# Mutating a nanobody against neutral protease 2 homolog MGYG_00813

The target is neutral protease 2 homolog MGYG_00813 from Arthroderma gypseum: TSIDMQSCSNRQELQALTAALRASAQLSSMAAQAVQQNQEKYMEYFKDPQYAQTVQSRFQSVAQESSSTSGGGTTYHCTDLMNGCEQGVLAYTLPSQNEVFNCPIYYSDLPPLSNECHAQDQATTTLHELTHNPAVQEPFCEDNGYGYERATALSAEKAVQNADSYALFANGKFLPMSSMLVTQD

The starting nanobody, numbered sequentially rather than by an antibody scheme, is: AVQLQASGGGFVQPGGSLRLSCAASGFTSSLLVMGWFRQAPGKEREFVSYIFLLGGSAYYEDSVKGRFTISRDNSKNTVYLQMNSLRAEDTATYYCAANPYFGKDADEYDYWGQGTQVTVSS

Co-folded model of the target and the binder:
Amino acid sequence: TSIDMQSCSNRQELQALTAALRASAQLSSMAAQAVQQNQEKYMEYFKDPQYAQTVQSRFQSVAQESSSTSGGGTTYHCTDLMNGCEQGVLAYTLPSQNEVFNCPIYYSDLPPLSNECHAQDQATTTLHELTHNPAVQEPFCEDNGYGYERATALSAEKAVQNADSYALFANGKFLPMSSMLVTQD
Amino acid sequence: AVQLQASGGGFVQPGGSLRLSCAASGFTSSLLVMGWFRQAPGKEREFVSYIFLLGGSAYYEDSVKGRFTISRDNSKNTVYLQMNSLRAEDTATYYCAANPYFGKDADEYDYWGQGTQVTVSS
Repeated sequence: TSIDMQSCSNRQELQALTAALRASAQLSSMAAQAVQQNQEKYMEYFKDPQYAQTVQSRFQSVAQESSSTSGGGTTYHCTDLMNGCEQGVLAYTLPSQNEVFNCPIYYSDLPPLSNECHAQDQATTTLHELTHNPAVQEPFCEDNGYGYERATALSAEKAVQNADSYALFANGKFLPMSSMLVTQD
Repeated sequence: AVQLQASGGGFVQPGGSLRLSCAASGFTSSLLVMGWFRQAPGKEREFVSYIFLLGGSAYYEDSVKGRFTISRDNSKNTVYLQMNSLRAEDTATYYCAANPYFGKDADEYDYWGQGTQVTVSS
């Protein structure tokens, strides 16, 4: 992604987004491997082997997009330039423009990376938003269901196009949490 | 598991005030949000308010906005709902809920307290 440095003039927000992009790249890379290596988890979230390559390719594309702060097909803004931050919105995407925007509560109310299952954090929220972009992979993801129960209840066709299914599948359990993240446990 | 204990309900006249409390125990560090839902007889459970535990961002259903205030005390793992200018339509069982994930809908919450009754009647 290309970080919009004008909207990212706050150093703490820039540092948070940069760290989230790095963690999102690591999570997505590991998730792409897990599509093949953890077939039980794949089936739990995505239901049908016919979509395994599509899911793996999407994780690979998110990992590539998230691995750069000055390239790729998306633009990432630290602030709400398009007035999309309604009550409870952590971040939003304009798919037709391949642009992502963080909201104030992304910084104030999310940890950088959680070590708990099904929990939200900055890294998986950024991963989630990147799936909404055609420049990452077409067709882009929609919001068919938020959270573990709704995401795992989706049909295969809806799950493969559900942004939060990717974020939940990639959850921070794949990282060595004790060495890479300060937790509140 | 996380356990939630709600308290502070009661009988009050229209225009009165009540303060609800919800204490979390059996602690999990993954809780992101705590909030309040309410249910009147014969109706579905509806959103009232929630607060993010880390940064304290608070949100309200439109009909309670300006009358209810949610707050938190992180040292006690407790949230409070200050209910002012109470109306008859606020009569319901109030349920505290908590989740490791943000959500507005009742079915998105993993942890629930027992309800506390609020009755607003002249």

All the structures and binding effects described here are computed, and none has been measured.

## 1. Y101L

It seems that Y101L, placed in the starting nanobody, is inconsequential for predicted binding, which stays equally poor. Neither the aromatic tyrosine nor the smaller leucine at this CDR3 position yields a reliable placement on the target, so there are no contacts to compare. The start remains the incumbent.

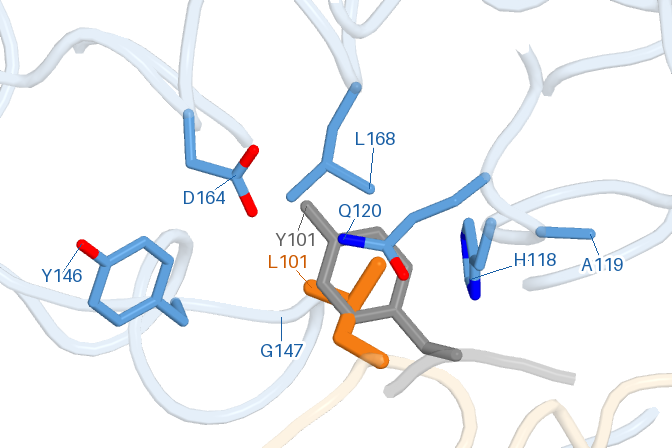
Y101L near target Gln120, Asp164 and Leu168, with the old side chain gray, the new one orange and target residues blue. Here and below, any dashes link polar atoms that lie close in one sampled model; the text goes by what most predictions agree on, which may be fewer bonds.

## 2. G55H

Let's talk about G55H. It leaves predicted binding as poor as before. Histidine puts a ring where CDR2 had a flexible glycine, but the docking is uncertain with either residue, and the mutation is dropped.

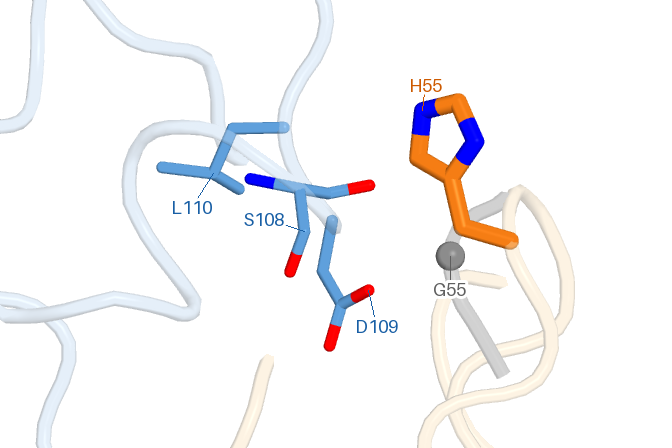
G55H beside target Ser108, Asp109 and Leu110.

## 3. Y59S

With Y59S, the nanobody is expected to grip the target about the same. Trimming this CDR2 tyrosine to a small hydroxyl side chain still gives no trustworthy complex, so we learn little about the position and keep the tyrosine.

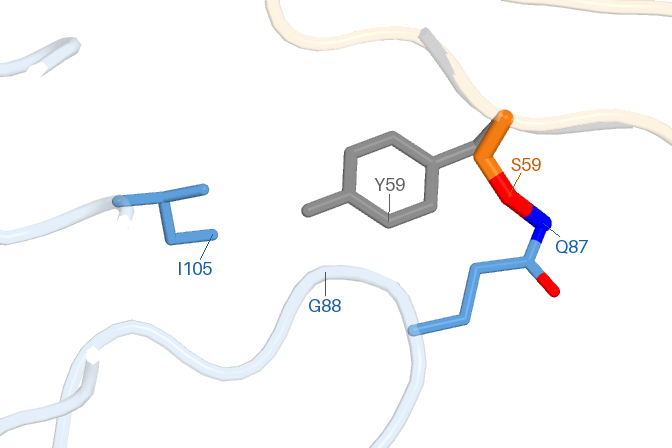
Y59S with target Gln87, Gly88 and Ile105.

## 4. F102V

Per the model, F102V probably enhances recognition of the target. The nanobody now settles into a definite orientation, with the backbone of Val102 in CDR3 hydrogen bonding to target Gln120. Phenylalanine has the same backbone atoms, so the benefit is presumably indirect: the smaller, beta-branched valine may let the loop approach where the ring could not. This design becomes the incumbent.

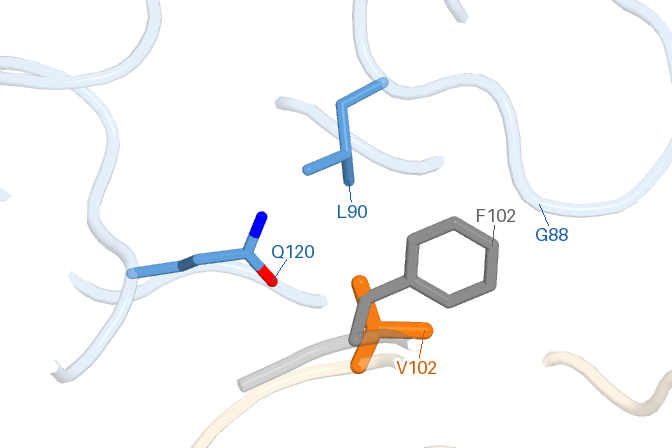
F102V with target Gly88, Leu90 and Gln120.

## 5. P100I

Placed in the incumbent, P100I seems inconsequential for predicted binding. Pro100 in CDR3 only grazes target Ala119 and Gln120. Isoleucine rests against target His118 and Ala119 and forms a main-chain hydrogen bond with Gln120. Other hydrogen bonds appear, but binder Phe52 leaves target Ile105, so gains and losses may cancel. Proline stays.

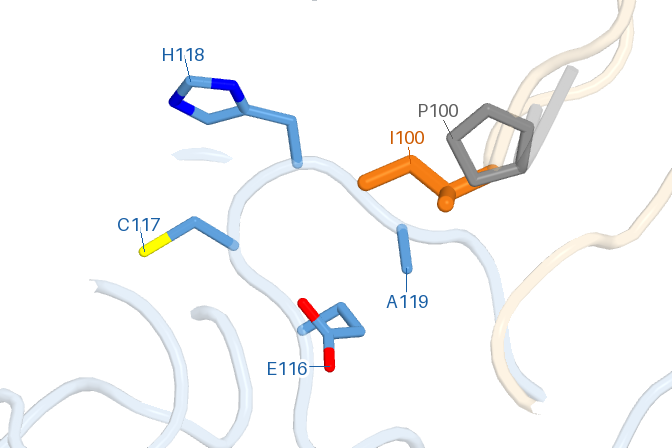
P100I beside target Glu116, Cys117, His118 and Ala119.

## 6. G55N

Consider G55N. It badly hurts predicted binding. In the incumbent, the backbone of Gly55 hydrogen bonds to the backbone of target Ser108 and to Asp109; with asparagine, the nanobody has no dependable placement at all. This CDR2 turn probably needs glycine's unusual backbone angles, or its lack of bulk, to lie so close to the target helix. We keep glycine.

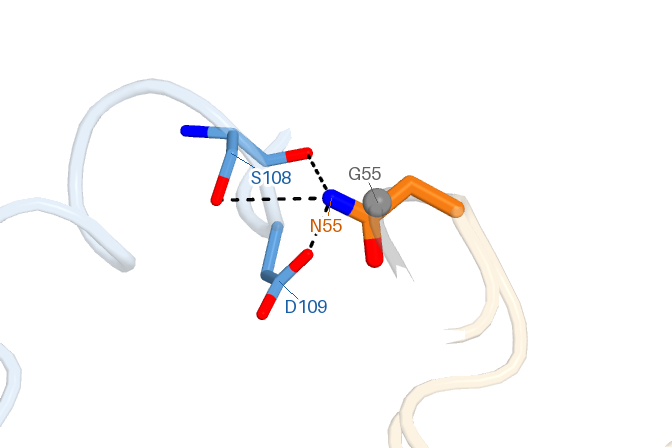
G55N next to target Ser108 and Asp109.

## 7. S57K

With S57K, the modelled grip on the target is worse. Ser57 in CDR2 hydrogen bonds to target Asp109. Lysine might look like a natural partner for that carboxylate, but it lies against target Ile105 instead, and binder Tyr101 loses its packing with target His118 and Ala119. A short hydroxyl apparently fits the distance better than a long cation. The incumbent stands.

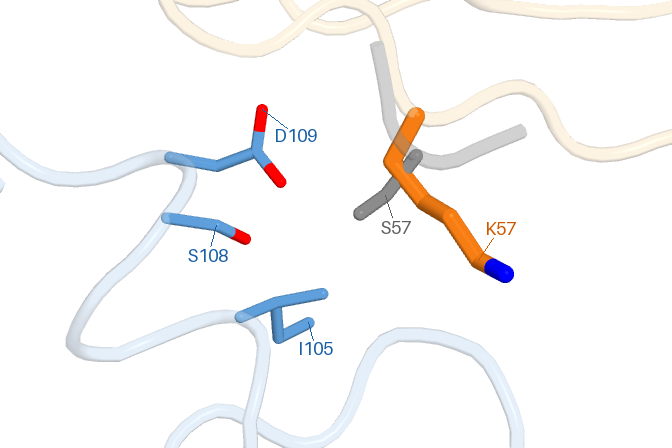
S57K with target Ile105, Ser108 and Asp109.

## 8. Y101G

The model suggests that Y101G impairs recognition. Tyr101 lies against target His118, Ala119, Gln120, Gly147, Asp164 and Leu168, and hydrogen bonds to Asp164. Glycine merely brushes Gln120. Binder Gly55 and Gly56 also lose their backbone bonds to target Asp109, despite new contacts elsewhere, which suggests that the ring helps position the whole nanobody. Tyrosine is retained.

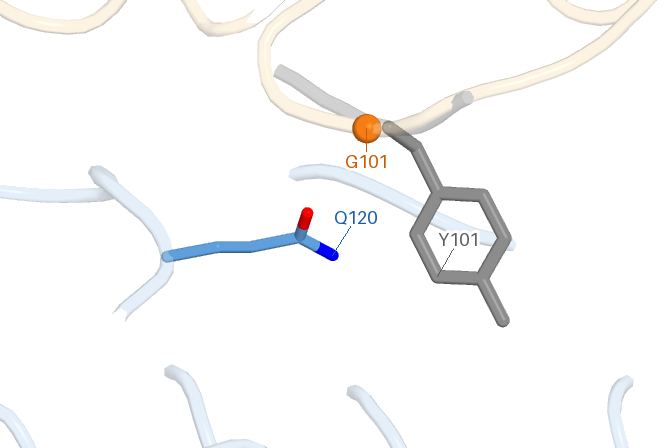
Y101G near target Gln120, with the old binder laid onto the new pose.

## 9. Y50Q

Y50Q appears to make little difference to the incumbent's predicted binding. Tyr50 in CDR2 only skims target Gly88, and glutamine does much the same with Gln87 and Gly88. Binder Ser57 gains a hydrogen bond to target Ser108, while binder Asp107 loses its salt bridge to target Arg150, among other shifts. The position looks peripheral, and the mutation is not kept.

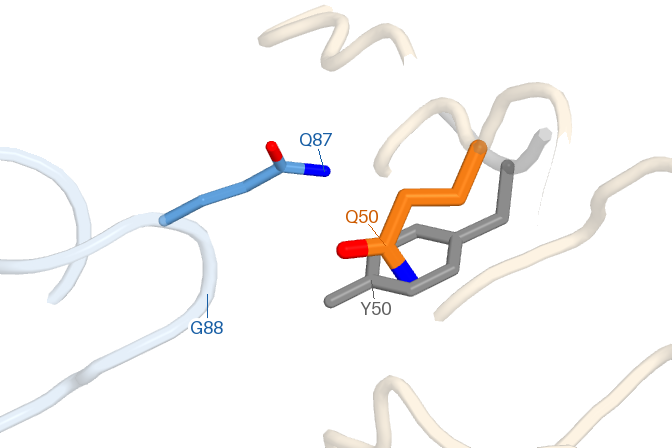
Y50Q beside target Gln87 and Gly88.

## 10. L54R

Let's turn to L54R. It hardly changes predicted binding. Leu54 in CDR2 sits against target Asp109 and Leu110; arginine keeps both and reaches Pro111, without forming a salt bridge to Asp109. Its aliphatic stem plausibly stands in for leucine while the charge adds little. Leucine stays.

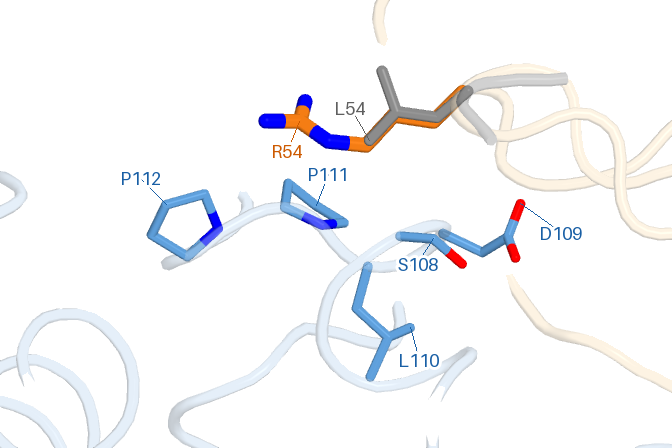
L54R along target residues Ser108 to Pro112.

## 11. P100K

With P100K, the nanobody is predicted to grip the target better. Where proline made only glancing contact with target Ala119 and Gln120, lysine lies against His118. Isoleucine also reached that histidine without benefit, so neither this contact nor removing proline explains the gain alone. A long, flexible side chain may simply fit more comfortably. The new incumbent carries F102V+P100K.

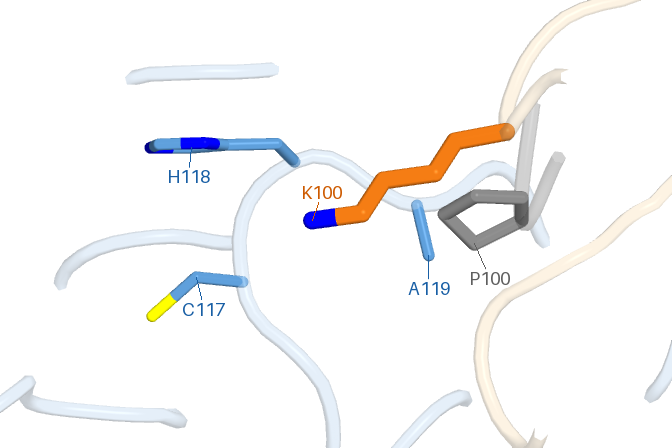
P100K with target Cys117, His118 and Ala119.

## 12. D110K

Per the model, D110K probably impairs recognition severely. Binder Asp110 in CDR3 scarcely meets target Glu149, and a lysine might be expected to attract that acid, yet the complex loses any well-defined arrangement. So slight a contact does not explain the result. The aspartate may support the shape of CDR3 itself, and it is kept.

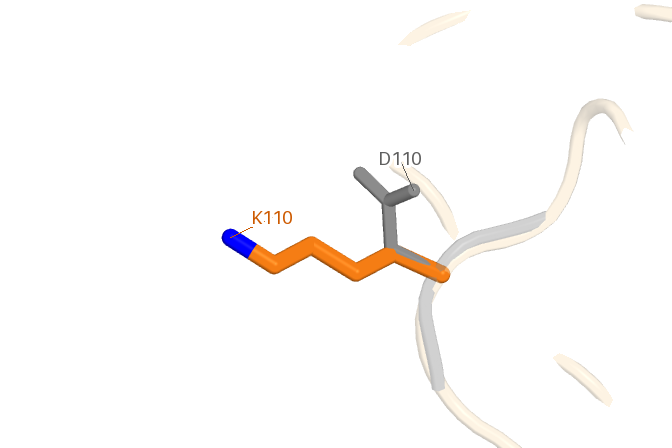
D110K, with the old binder laid onto the new pose and no target residue close enough to draw.

## 13. K104Q

It seems that K104Q is neutral for computed binding. Lysine and glutamine at this CDR3 position both just brush target Gln87, so removing the charge disturbs no substantial contact. The incumbent is unchanged.

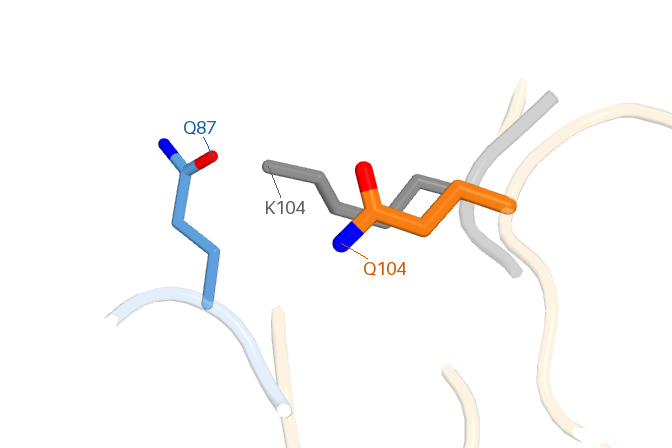
K104Q near target Gln87.

## 14. D107E

Now take D107E. Predicted binding stays about the same. Either acid at this CDR3 position forms a salt bridge with target Arg150, whose flexibility presumably absorbs the extra methylene. Binder Lys100 gains a salt bridge to target Glu116, while binder Leu54 and Tyr101 lose some packing. Aspartate remains.

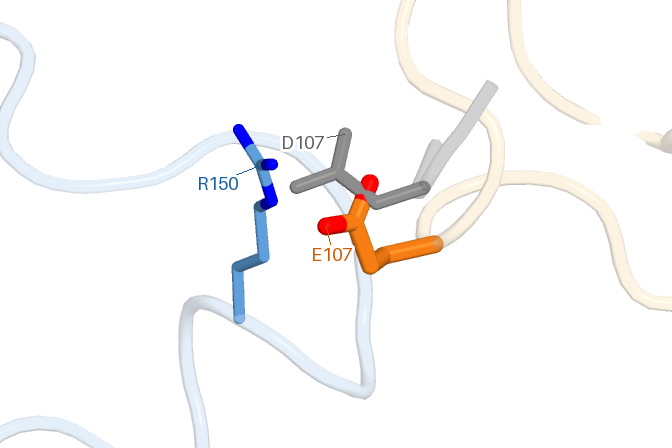
D107E beside target Arg150.

## 15. K100L

With K100L, the expected grip is weaker. Leucine exchanges lysine's contact with target His118 for packing against Ala119 and a main-chain bond to Gln120. Next door, binder Tyr101 gains a bond to the backbone of target His118 but loses both its packing and its hydrogen bond with Asp164. The branched side chain may be shifting that tyrosine out of its seat. Lysine stays.

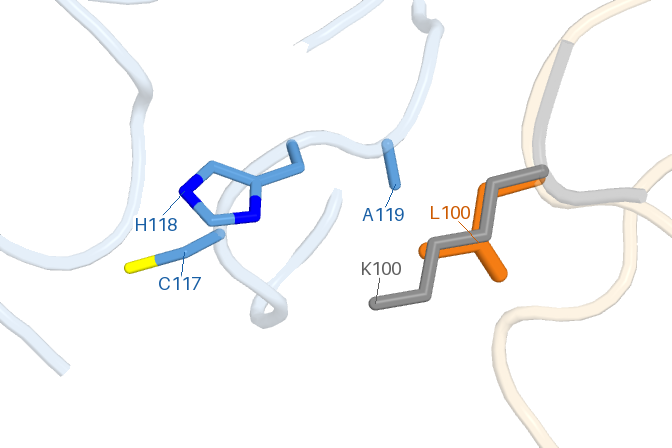
K100L with target Cys117, His118 and Ala119.

## 16. K100W

According to the model, K100W probably does great harm to recognition. Lysine fits alongside target His118, whereas tryptophan leaves no credible docked arrangement to inspect. The broad, rigid indole is likely too bulky for the space between CDR3 and this target loop. The incumbent holds.

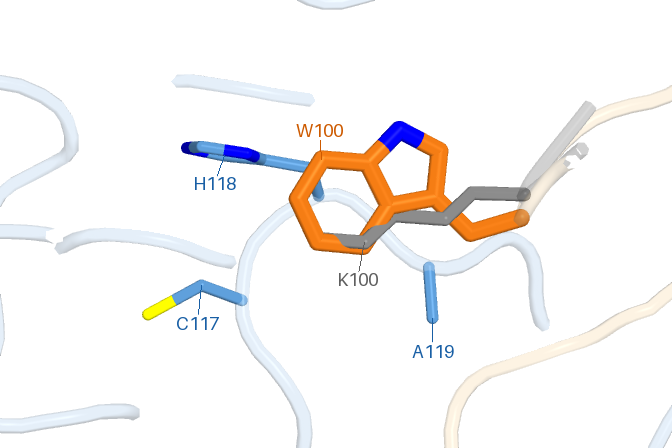
K100W near target Cys117, His118 and Ala119.

## 17. G103S

It seems that G103S, placed in the incumbent, is favorable to predicted binding. Neither residue makes a lasting target contact, but the surroundings change. Binder Lys100 now lies against target Glu116, binder Glu108 moves its packing from target Arg150 to Gly147, and binder Gly55 recovers its main-chain bond to target Ser108. Serine may steady CDR3 by restricting its backbone. The mutation joins the incumbent.

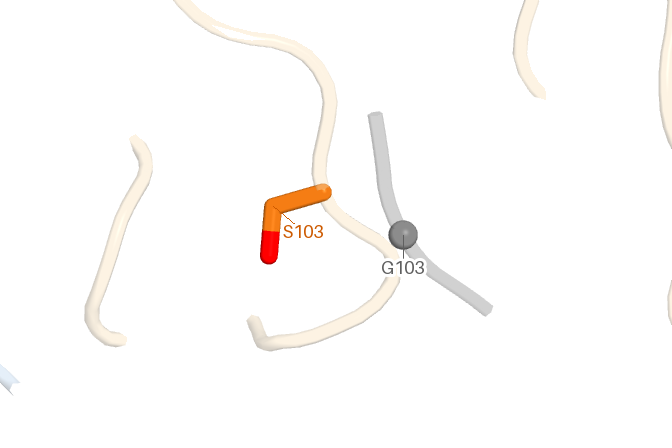
G103S, with no target residue close enough to draw.

## 18. K100M

Let's talk about K100M. It leaves predicted binding essentially unchanged. In this incumbent, Lys100 packs against target Glu116 and Ala119, forms a salt bridge with Glu116 and hydrogen bonds to the backbones of Cys117 and Gln120. Methionine keeps the packing and the main-chain bond to Gln120 without the other polar links. Long, unbranched shape therefore seems to matter more than charge. Lysine is retained.

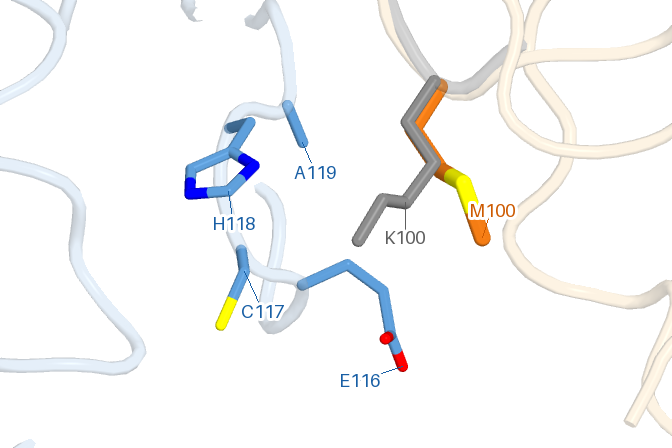
K100M beside target Glu116, Cys117, His118 and Ala119.

## 19. Y101Q

With Y101Q, the nanobody is predicted to grip less well. Glutamine contacts target His118 and Gln120 and bonds to the His118 backbone, but gives up tyrosine's reach to Gly147, Asp164 and Leu168. Binder Glu108 also loses its bonds to the backbones of target Tyr148 and Glu149. A polar tip apparently cannot replace the ring and its hydroxyl, so tyrosine stays.

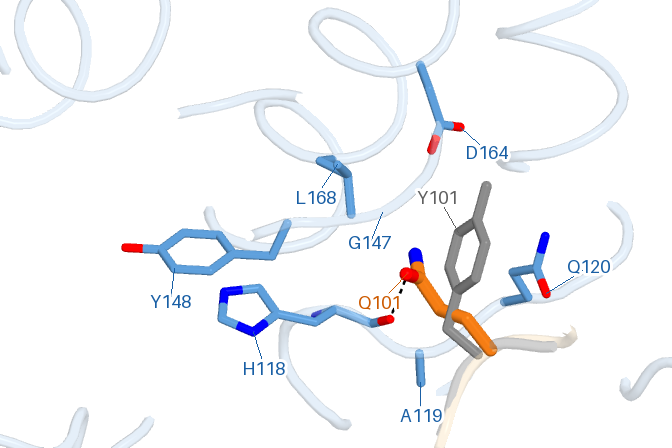
Y101Q among target His118, Gln120, Gly147, Asp164 and Leu168.

## The resulting nanobody

The best design overall is design 17, carrying F102V+P100K+G103S. It has a confidently modelled interface and is predicted to bind far better than the start.

Its sequence is: AVQLQASGGGFVQPGGSLRLSCAASGFTSSLLVMGWFRQAPGKEREFVSYIFLLGGSAYYEDSVKGRFTISRDNSKNTVYLQMNSLRAEDTATYYCAANKYVSKDADEYDYWGQGTQVTVSS

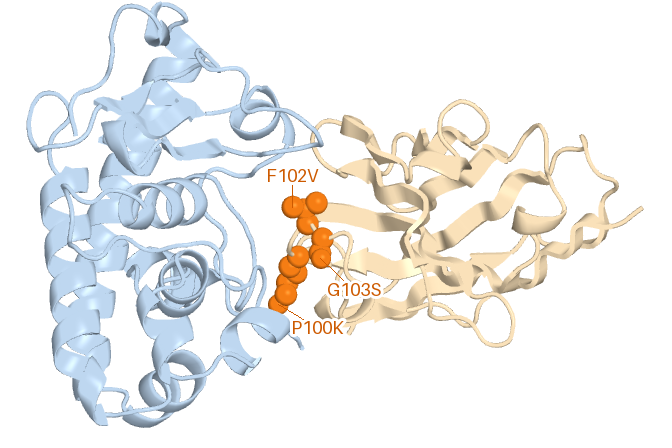
The whole final complex, with the target pale blue, the binder pale orange and the side chains that differ from the start as orange spheres.

## What this target wants from a binder

The predictions favor a CDR3 that lies along the target loop from Glu116 to Gln120, with binder Tyr101 reaching across to target Asp164 and Leu168. Around that tyrosine, they favor a long, unbranched lysine or methionine at 100, valine over phenylalanine at 102, and serine over glycine at 103, the last two probably for loop shape.

Acidic binder residues complete this side of the modelled interface. Asp105 and Asp107 pair with target Arg150, with glutamate serving equally at 107, while binder Glu108 bonds to the target backbone from Tyr148 to Arg150. In CDR2, the predictions favor Gly55 and a short hydroxyl at 57 against target Ser108 and Asp109. Binder Phe52 and Leu54 supply nearby packing, and positions 50, 54 and 104 tolerate the substitutions tried.

On the binder, the predictions argue against glycine or glutamine at 101, leucine and especially tryptophan at 100, and asparagine at 55. They also disfavor lysine at 57 or 110, even though a target acid lies near each.